The target is a Shewanella protein of the "arsenate reductase and related" family.

Target sequence: MPQCEQNQCVPTAPRDRSIILTLFGIKNCDTVRKARKWIETHQLSVNFHDFREDGLAEKDLQHWCQIAGWETVFNKRSTSFRALSDADKANIDQAKAIQLMLTHPTLIKRPVLVVGEQVLVGFNEAEYKKAFSL

Starting antibody Fv, with the heavy and light chains each numbered sequentially: VH: QVQLVQSGAEVKKPGASVKVSCKASGYTFTGSVYHWVRQAPGQGLEWMGRINPLYLVIKYAPRLQDRVTMTRDTSTSTVYMELSSLRSEDTAVYYCASINRYSAYWGQGTTVTVSS VL: DVVMTQSPLSLPVTLGQPASISCKSSQSLLKNDGLPGLNWFQQRPGQSPRRLIYQVSVRDPGVPDRFSGSGSGTDFTLKISRVEAEDVGVYYCLQILPNLSLFGQGTRLEIK

Predicted complex (target, then binder):
């Protein structure tokens, strides 16, 4: 029986939402390798999502941008950005940045670590230690 | 709404080829990985291969790699599977599936019948 | 030459009772990060397959919580805590690997 609170029922059964511990990137990227090595060294189990092997969902980009901010996720300093047309480089907002990253995943700062409700962009050992309560 | 619409049923003779299409709509075509899976009458599912249309990363089932070719056309949001040198045991329903970490969408299936 | 083996191949169950389906790999299938890419699919009669579980234990949206997945290494299990009439169909495990994917043979679930 769900537990009810003034005409609204909230289930008291175990939540069916899983905490998703996922590291996103491209397998051969140096910062991704560093993060994966750090995770392995600390004996942590984190799902690795490779953009080339596993694809890239718009919903993930929307989530990362909502939590971390699109400017944090979007890599304007990459060679991929410099290779974009002038039209593509102009007037970038969150919606345009997401579309550009969907078609050019190397515009995503890598890795992206999702730990519960946190989104960490790039590899930073201090931030990783904090996120895993180490 | 995500939809995968496959081409219609095919009847083929042994030794011919068949090319099945799968058109994606309702989401970003290049954000997904597309799988081809077949099912012979009364049998289980057999994985044939997958394609990431953005990077053109393709993996084939070893048993089929000599006869199967997967391609795509990004302008029409369509993936293709072509199976050559058809045999009677290739009679099956052929499915495409768009699989990601949030969902798996399947086409309606394409019946391919190989008979003399 | 990795093989995925399901058991049982046929599973008659009384309504309301639990069901358990096993999927075993001939080799350990751990990815570099320690999490296997094992999925479970349901195919109801006359329908395309539907995913129930991905990454061993994560339910797809809209999948009832009576379905649960577990396992590690070479041994994986799909459980249905209370079988309902709508659960009739064939269940497949799928292991997604970097270079290939493999289905189990399927387990046909029927109501006694």
């Amino acid at each position: 029986m769900p537990q009810c609170e003034q005409n609204q029922c909230v289930p008291t059964a175990p939540r069916d939402r899983s905490i998703i511990l996922t590291l996103f990137g491209i397998k051969n990227c140096d910062t991704v390798r560093k993060a994966r090595k750090w995770i392995e060294t600390h004996q942590l189990s984190v799902n690795f999502h490779d953009f080339r092997e596993d694809g890239l969902a718009e919903k993930d980009l929307q989530h990362w941008c909502q939590i971390a901010g699109w400017e944090t996720v979007f890599n304007k300093r990459s060679t991929s950005f410099r290779a974009l047309s002038d039209a593509d480089k102009a007037n970038i907002d969150q919606a345009k940045a997401i579309q550009l990253m969907l078609t050019h995943p190397t515009l995503i700062k890598r890795p992206v670590l999702v730990v519960g409700e946190q989104v960490l962009v790039g590899f930073n050992e201090a931030e990783y230690k904090k996120a895993f309560s180490l | 709404q995500v939809q995968l619409v496959q081409s219609g049923a095919e009847v083929k003779k042994p030794g011919a080829s068949v090319k099945v299409s799968c058109k994606a709509s309702g989401y970003t075509f290049t954000g997904s990985v597309y799988h081809w899976v077949r099912q012979a009458p009364g049998q289980g599912l057999e994985w044939m291969g997958r394609i990431n249309p953005l990077y053109l990363v393709i993996k084939y089932a070893p048993r089929l790699q000599d006869r199967v070719t997967m391609t795509r056309d990004t302008s029409t949001s369509t993936v293709y599977m072509e199976l050559s040198s058809l045999r009677s045991e290739d009679t099956a329903v052929y499915y495409c599936a768009s699989i990601n970490r949030y969902s798996a969408y399947w086409g309606q299936g394409t019946t391919v019948t190989v008979s003399s | 030459d990795v093989v995925m083996t399901q058991s049982p191949l046929s599973l008659p169950v009384t309504l309301g009772q639990p069901a358990s389906i096993s999927c075993k790999s001939s080799q350990s299938l751990l990815k570099n990060d320690g999490l296997p890419g094992l999925n479970w699919f349901q195919q109801r009669p006359g329908q395309s397959p539907r995913r129930l579980i991905y990454q061993v234990s994560v339910r797809d949206p809209g999948v009832p919580d009576r379905f649960s997945g577990s396992g590690s290494g070479t041994d994986f299990t799909l459980k249905i805590s209370r079988v309902e009439a709508e659960d009739v169909g064939v269940y497949y495990c799928l292991q997604i690997l970097p270079n290939l994917s493999l289905f189990g043979q399927g387990t046909r679930l029927e109501i006694k």

All structures and outcomes described here are predictions from a model, and none has been checked by experiment.

What happens when heavy Asn52, in CDR-H2, becomes tryptophan? N52W is predicted to be very harmful, and the starting design remains the incumbent, the best design so far. The asparagine hydrogen-bonds to the backbone of target Phe51 and Arg52. With tryptophan, the model cannot place the antibody reliably, so there are no new contacts to examine. A bulky indole probably cannot fit where a small amide approaches the backbone so closely.

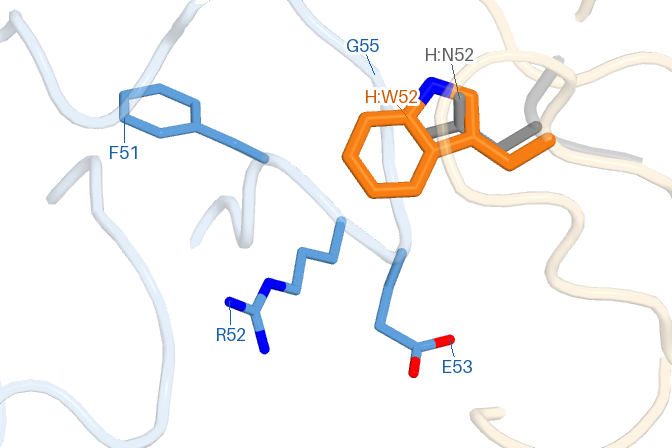
Heavy N52W, laid onto the earlier design's pose near target Phe51, Arg52, Glu53 and Gly55, with the old side chain gray, the new one orange and target residues blue. Each close-up shows one of several predicted models, with close polar atoms joined by dashes; the text counts only contacts that most of the models share.

How does the light-chain framework mutation Y54S fare? It is predicted to be helpful, and this mutant becomes the incumbent. Neither tyrosine nor serine makes a consistent contact with the target, and elsewhere light Asp33 stops resting against target Phe48. Removing a large ring might let neighboring loops settle differently, but the contacts do not explain the gain.

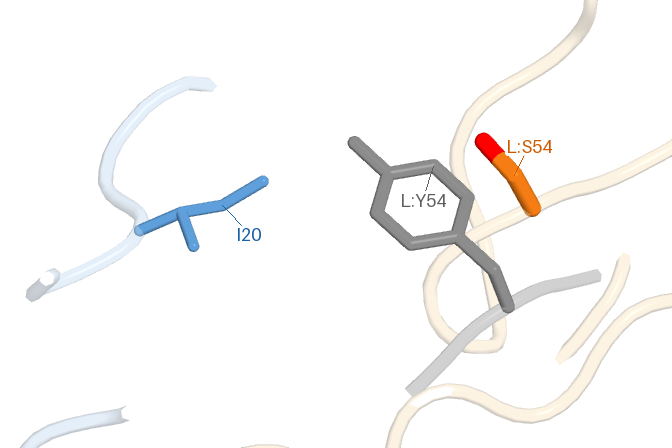
Light Y54S, shown with target Ile20.

Can threonine stand in for heavy Tyr102 in CDR-H3? The prediction for Y102T is harmful, so tyrosine stays. Its ring lies against target Ala57, Lys59 and Asp60, and it also hydrogen-bonds to Asp60. Threonine only grazes these residues. It still has a hydroxyl, but its short, branched side chain seems unable to cover the same surface.

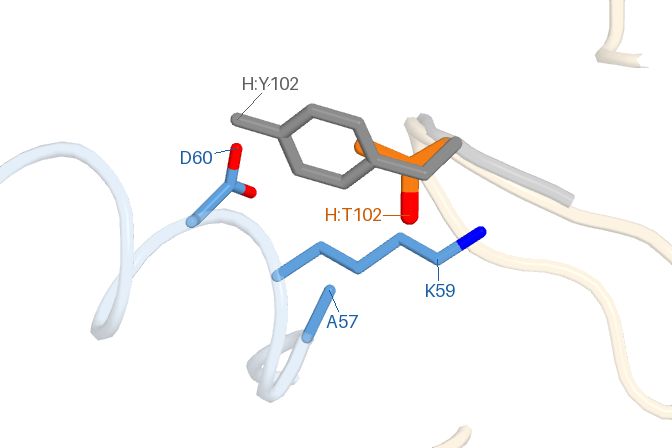
Heavy Y102T beside target Ala57, Lys59 and Asp60, with the old binder laid onto the new pose.

What does a lysine do in place of light Pro36, in CDR-L1? P36K is predicted to help, and it joins light Y54S in the incumbent. Proline has no lasting contact with the target, whereas lysine forms a salt bridge with target Asp54. A long, flexible, positively charged side chain suits this acidic partner, and the new pairing is the likely source of the gain. The mutant comes out ahead even though light Arg51 now sits near target Arg17, which carries the same charge.

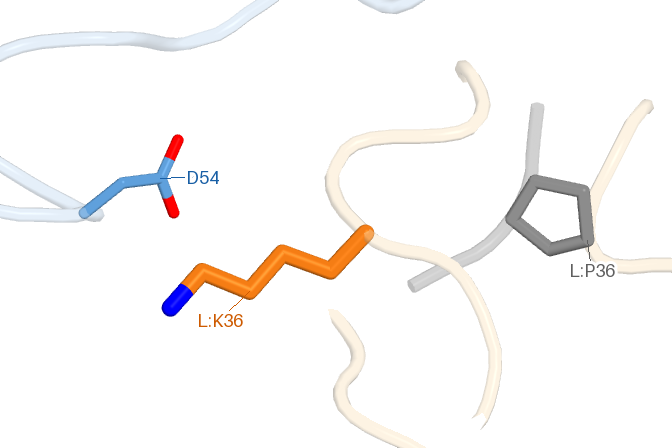
Light P36K beside target Asp54, with the old binder laid onto the new pose.

How does methionine perform at heavy position 102? Y102M is expected to do serious harm, and the incumbent is unchanged. In the incumbent, Tyr102 lies against target Arg17 as well as Ala57, Lys59 and Asp60, with a backbone hydrogen bond to Arg17 alongside its bond to Asp60. Methionine makes only glancing contact with these residues, and the neighboring heavy Arg101 loses its packing against Asp60. A flexible chain appears to be a poor substitute for a flat, rigid ring, even when it is long and hydrophobic.

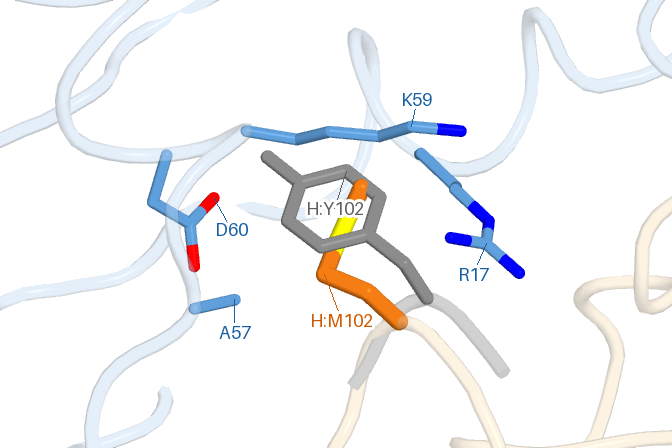
Heavy Y102M, shown with target Arg17, Ala57, Lys59 and Asp60.

What about leucine at the same heavy position? Y102L is predicted to be harmful, and it is set aside. Leucine merely brushes target Ala57, Lys59 and Asp60, and the tyrosine's contact with Arg17 and its hydrogen bonds disappear. Heavy Arg101 again loses its packing against Asp60. Taken with methionine, this suggests that hydrophobic bulk alone is not enough here.

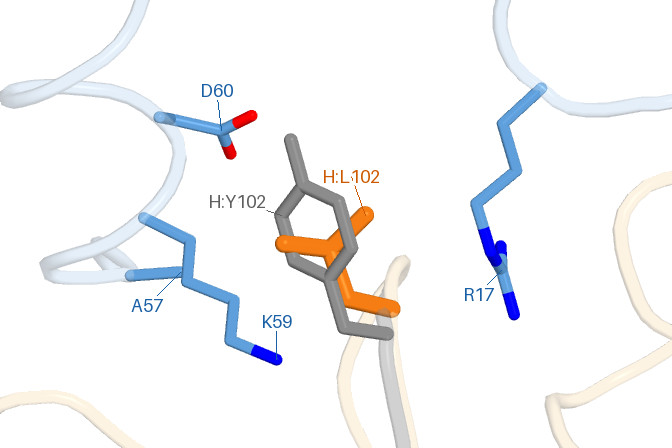
Heavy Y102L, shown with target Arg17, Ala57, Lys59 and Asp60.

What follows when heavy Arg101, also in CDR-H3, becomes asparagine? R101N is predicted to be harmless but brings no gain, so the incumbent keeps arginine. That residue forms a salt bridge with target Asp60, lies against Phe24, His49 and Asp60, and makes a backbone hydrogen bond to Arg17. Asparagine retains only a faint touch on His49. Elsewhere, heavy Val57 gains contact with target Arg52, heavy Leu54 loses contact with target Thr103, and light Arg51 is no longer close to target Arg17. Relief of that repulsion might offset the losses, but in any case a well-connected residue can prove replaceable.

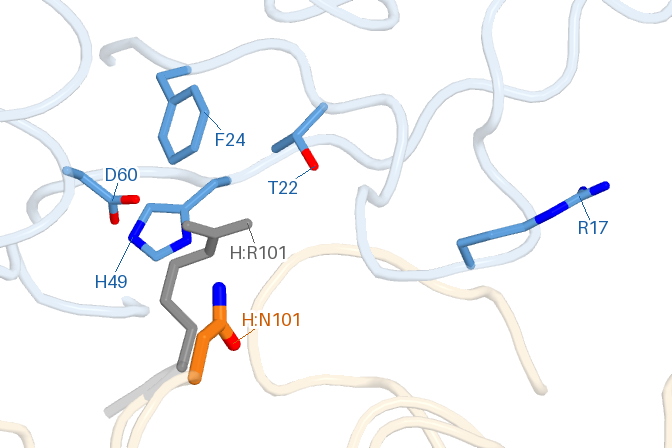
Heavy R101N, shown with target Arg17, Thr22, Phe24, His49 and Asp60.

Does it matter if heavy Tyr102 loses just its hydroxyl? In the model Y102F is harmless, finishing about level with the incumbent, which keeps tyrosine. Phenylalanine preserves the packing against target Arg17, Ala57, Lys59 and Asp60 without the hydrogen bonds, and heavy Val57 picks up contact with target Arg52. Since threonine, methionine and leucine all lose ground while phenylalanine holds it, the aromatic ring appears to be what counts.

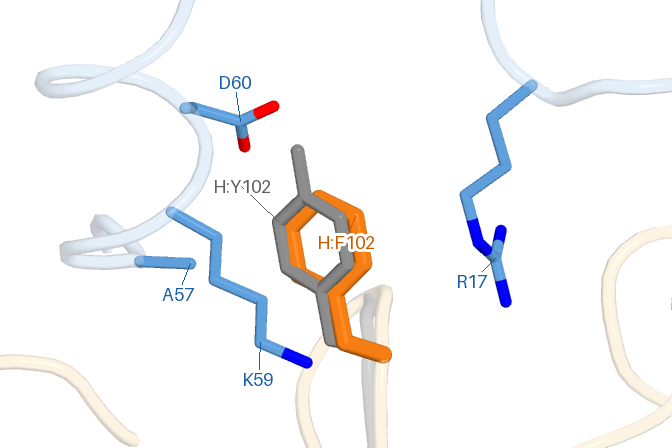
Heavy Y102F, shown with target Arg17, Ala57, Lys59 and Asp60.

What is the effect of glutamine in place of heavy Thr28, in CDR-H1? T28Q is predicted to be neutral and is not carried forward. Threonine skims target Glu58, Gln99 and Leu102, while glutamine skims only Glu58. The longer polar side chain finds no firm partner, as might be expected at the rim of the interface.

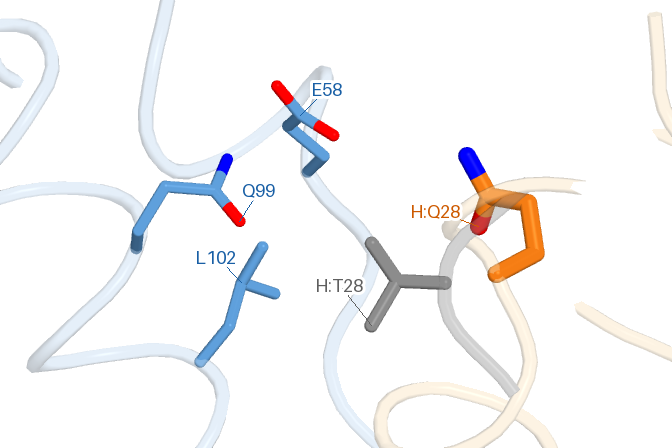
Heavy T28Q, shown with target Glu58, Gln99 and Leu102.

And if light Gly34, in CDR-L1, acquires an asparagine side chain? G34N comes out as harmless in the prediction, without displacing the incumbent. Glycine lightly touches target Asn47 and Phe48, and asparagine has no regular partner on the target. In the heavy chain, Lys59 gains a salt bridge with target Glu53, Val57 gains contact with target Arg52, and Leu54 loses contact with target Thr103. These distant shifts add up to no clear benefit.

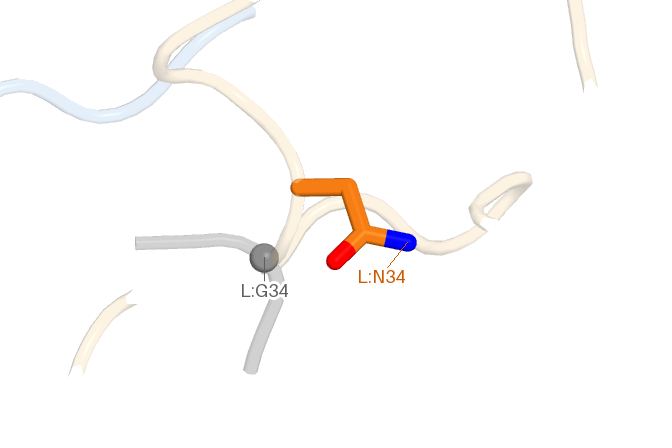
Light G34N, with no target residue close enough to be drawn.

How does leucine compare with light Ser57 in CDR-L2? The model predicts S57L to be helpful, and the incumbent now carries it along with light Y54S/P36K. Serine just reaches target Arg15, and leucine makes similarly faint contact with Pro14 and Arg15. Nearby, light Gln55 begins to pack against target Ile20. The larger, nonpolar side chain may help seat CDR-L2 against this target loop, although its own contacts are too slight to establish that.

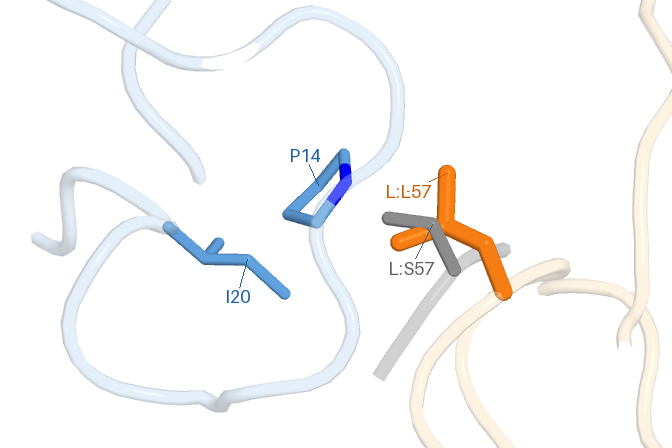
Light S57L, shown with target Pro14 and Ile20.

What changes when light Arg59, further along CDR-L2, becomes asparagine? R59N is predicted to be harmless, with no advantage over the incumbent, so arginine stays. Both side chains make only marginal contact with target Arg15. Removing a positive charge near another might seem attractive, but the two are apparently too loosely engaged for it to matter.

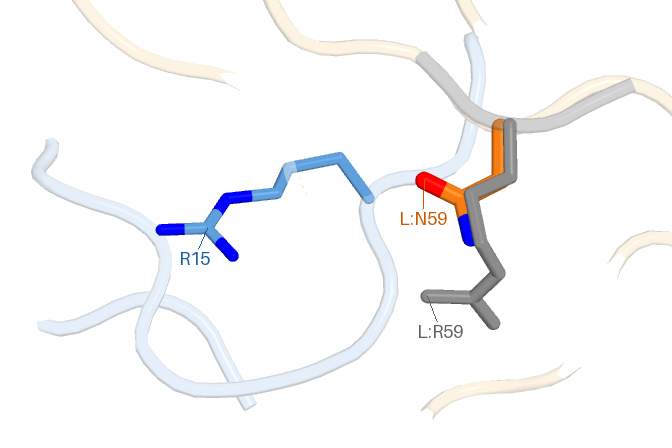
Light R59N, shown with target Arg15.

What does lysine do in place of heavy Asn52? N52K is predicted to be severely harmful, and the incumbent stands. Asparagine hydrogen-bonds to the backbone of target Phe51 and Arg52, whereas the lysine mutant has no trustworthy modelled position on the target. Lysine can donate hydrogen bonds, but it is longer and charged. That two such different residues as lysine and tryptophan both do so badly suggests a site that depends on the size and geometry of the short amide.

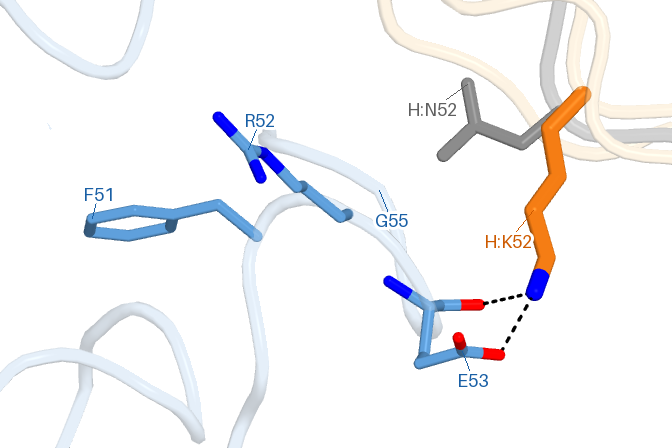
Heavy N52K, shown with target Phe51, Arg52, Glu53 and Gly55.

How does asparagine fare in place of heavy Leu56, in the same CDR-H2 loop? L56N is neutral in the prediction, and leucine is retained. Neither residue keeps up a contact with the target, which probably explains why exchanging a nonpolar side chain for a polar one matters so little.

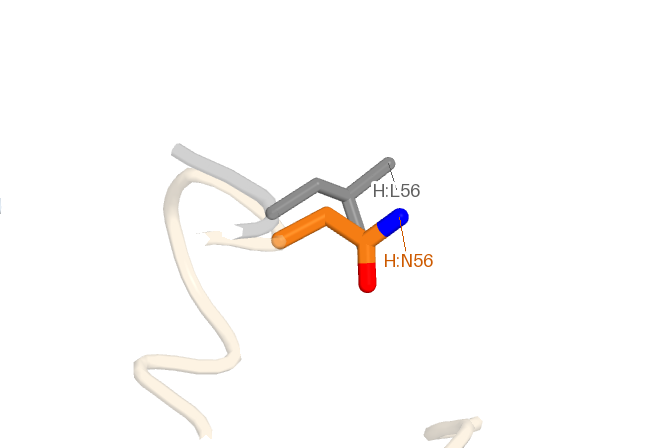
Heavy L56N, with no target residue close enough to be drawn.

The best design overall is light Y54S/P36K/S57L with the original heavy chain. It is predicted to be far better than the starting design, and its interface is modelled with confidence.

Its sequence is: VH: QVQLVQSGAEVKKPGASVKVSCKASGYTFTGSVYHWVRQAPGQGLEWMGRINPLYLVIKYAPRLQDRVTMTRDTSTSTVYMELSSLRSEDTAVYYCASINRYSAYWGQGTTVTVSS VL: DVVMTQSPLSLPVTLGQPASISCKSSQSLLKNDGLKGLNWFQQRPGQSPRRLISQVLVRDPGVPDRFSGSGSGTDFTLKISRVEAEDVGVYYCLQILPNLSLFGQGTRLEIK

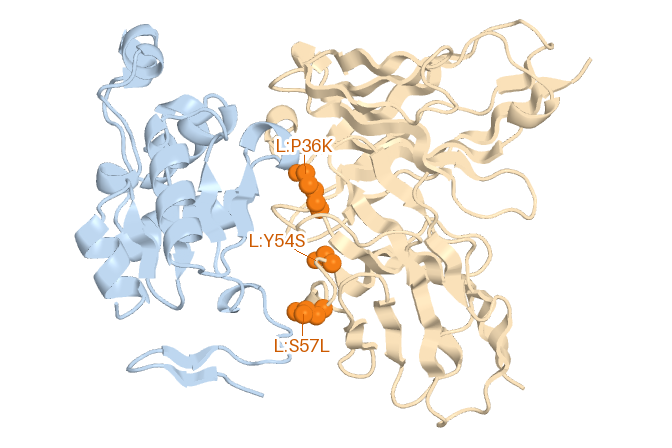
The whole final complex, with the target pale blue, the binder pale orange and the side chains that differ from the start as orange spheres.

Against this target, the predictions favor keeping two heavy-chain anchors. One is asparagine at position 52, hydrogen-bonded to the backbone of target Phe51 and Arg52. The other is an aromatic ring at 102, tyrosine or phenylalanine, lying across target Arg17, Ala57, Lys59 and Asp60. They disfavor large or long replacements at 52 and nonaromatic ones at 102.

In the light chain, they favor lysine at 36 to pair with target Asp54. They also favor serine at 54 and leucine at 57, for less certain reasons. In the best design, light Gln55 and Val58 lie close by, against target Arg17 and Ile20.

Other modelled contacts are sensible to preserve, though no mutant tests them directly. Heavy Arg50 pairs with target Glu53, light Asp33 pairs with target Arg36, and heavy Gly31 makes a backbone hydrogen bond with target Leu56. Heavy Val33 rests on target Asp54, while heavy Leu54, Tyr55 and Val57 between them cover target Arg52 and Pro105. The predictions leave more freedom at heavy 28, 56 and 101 and at light 34 and 59, where each substitution tried makes little difference.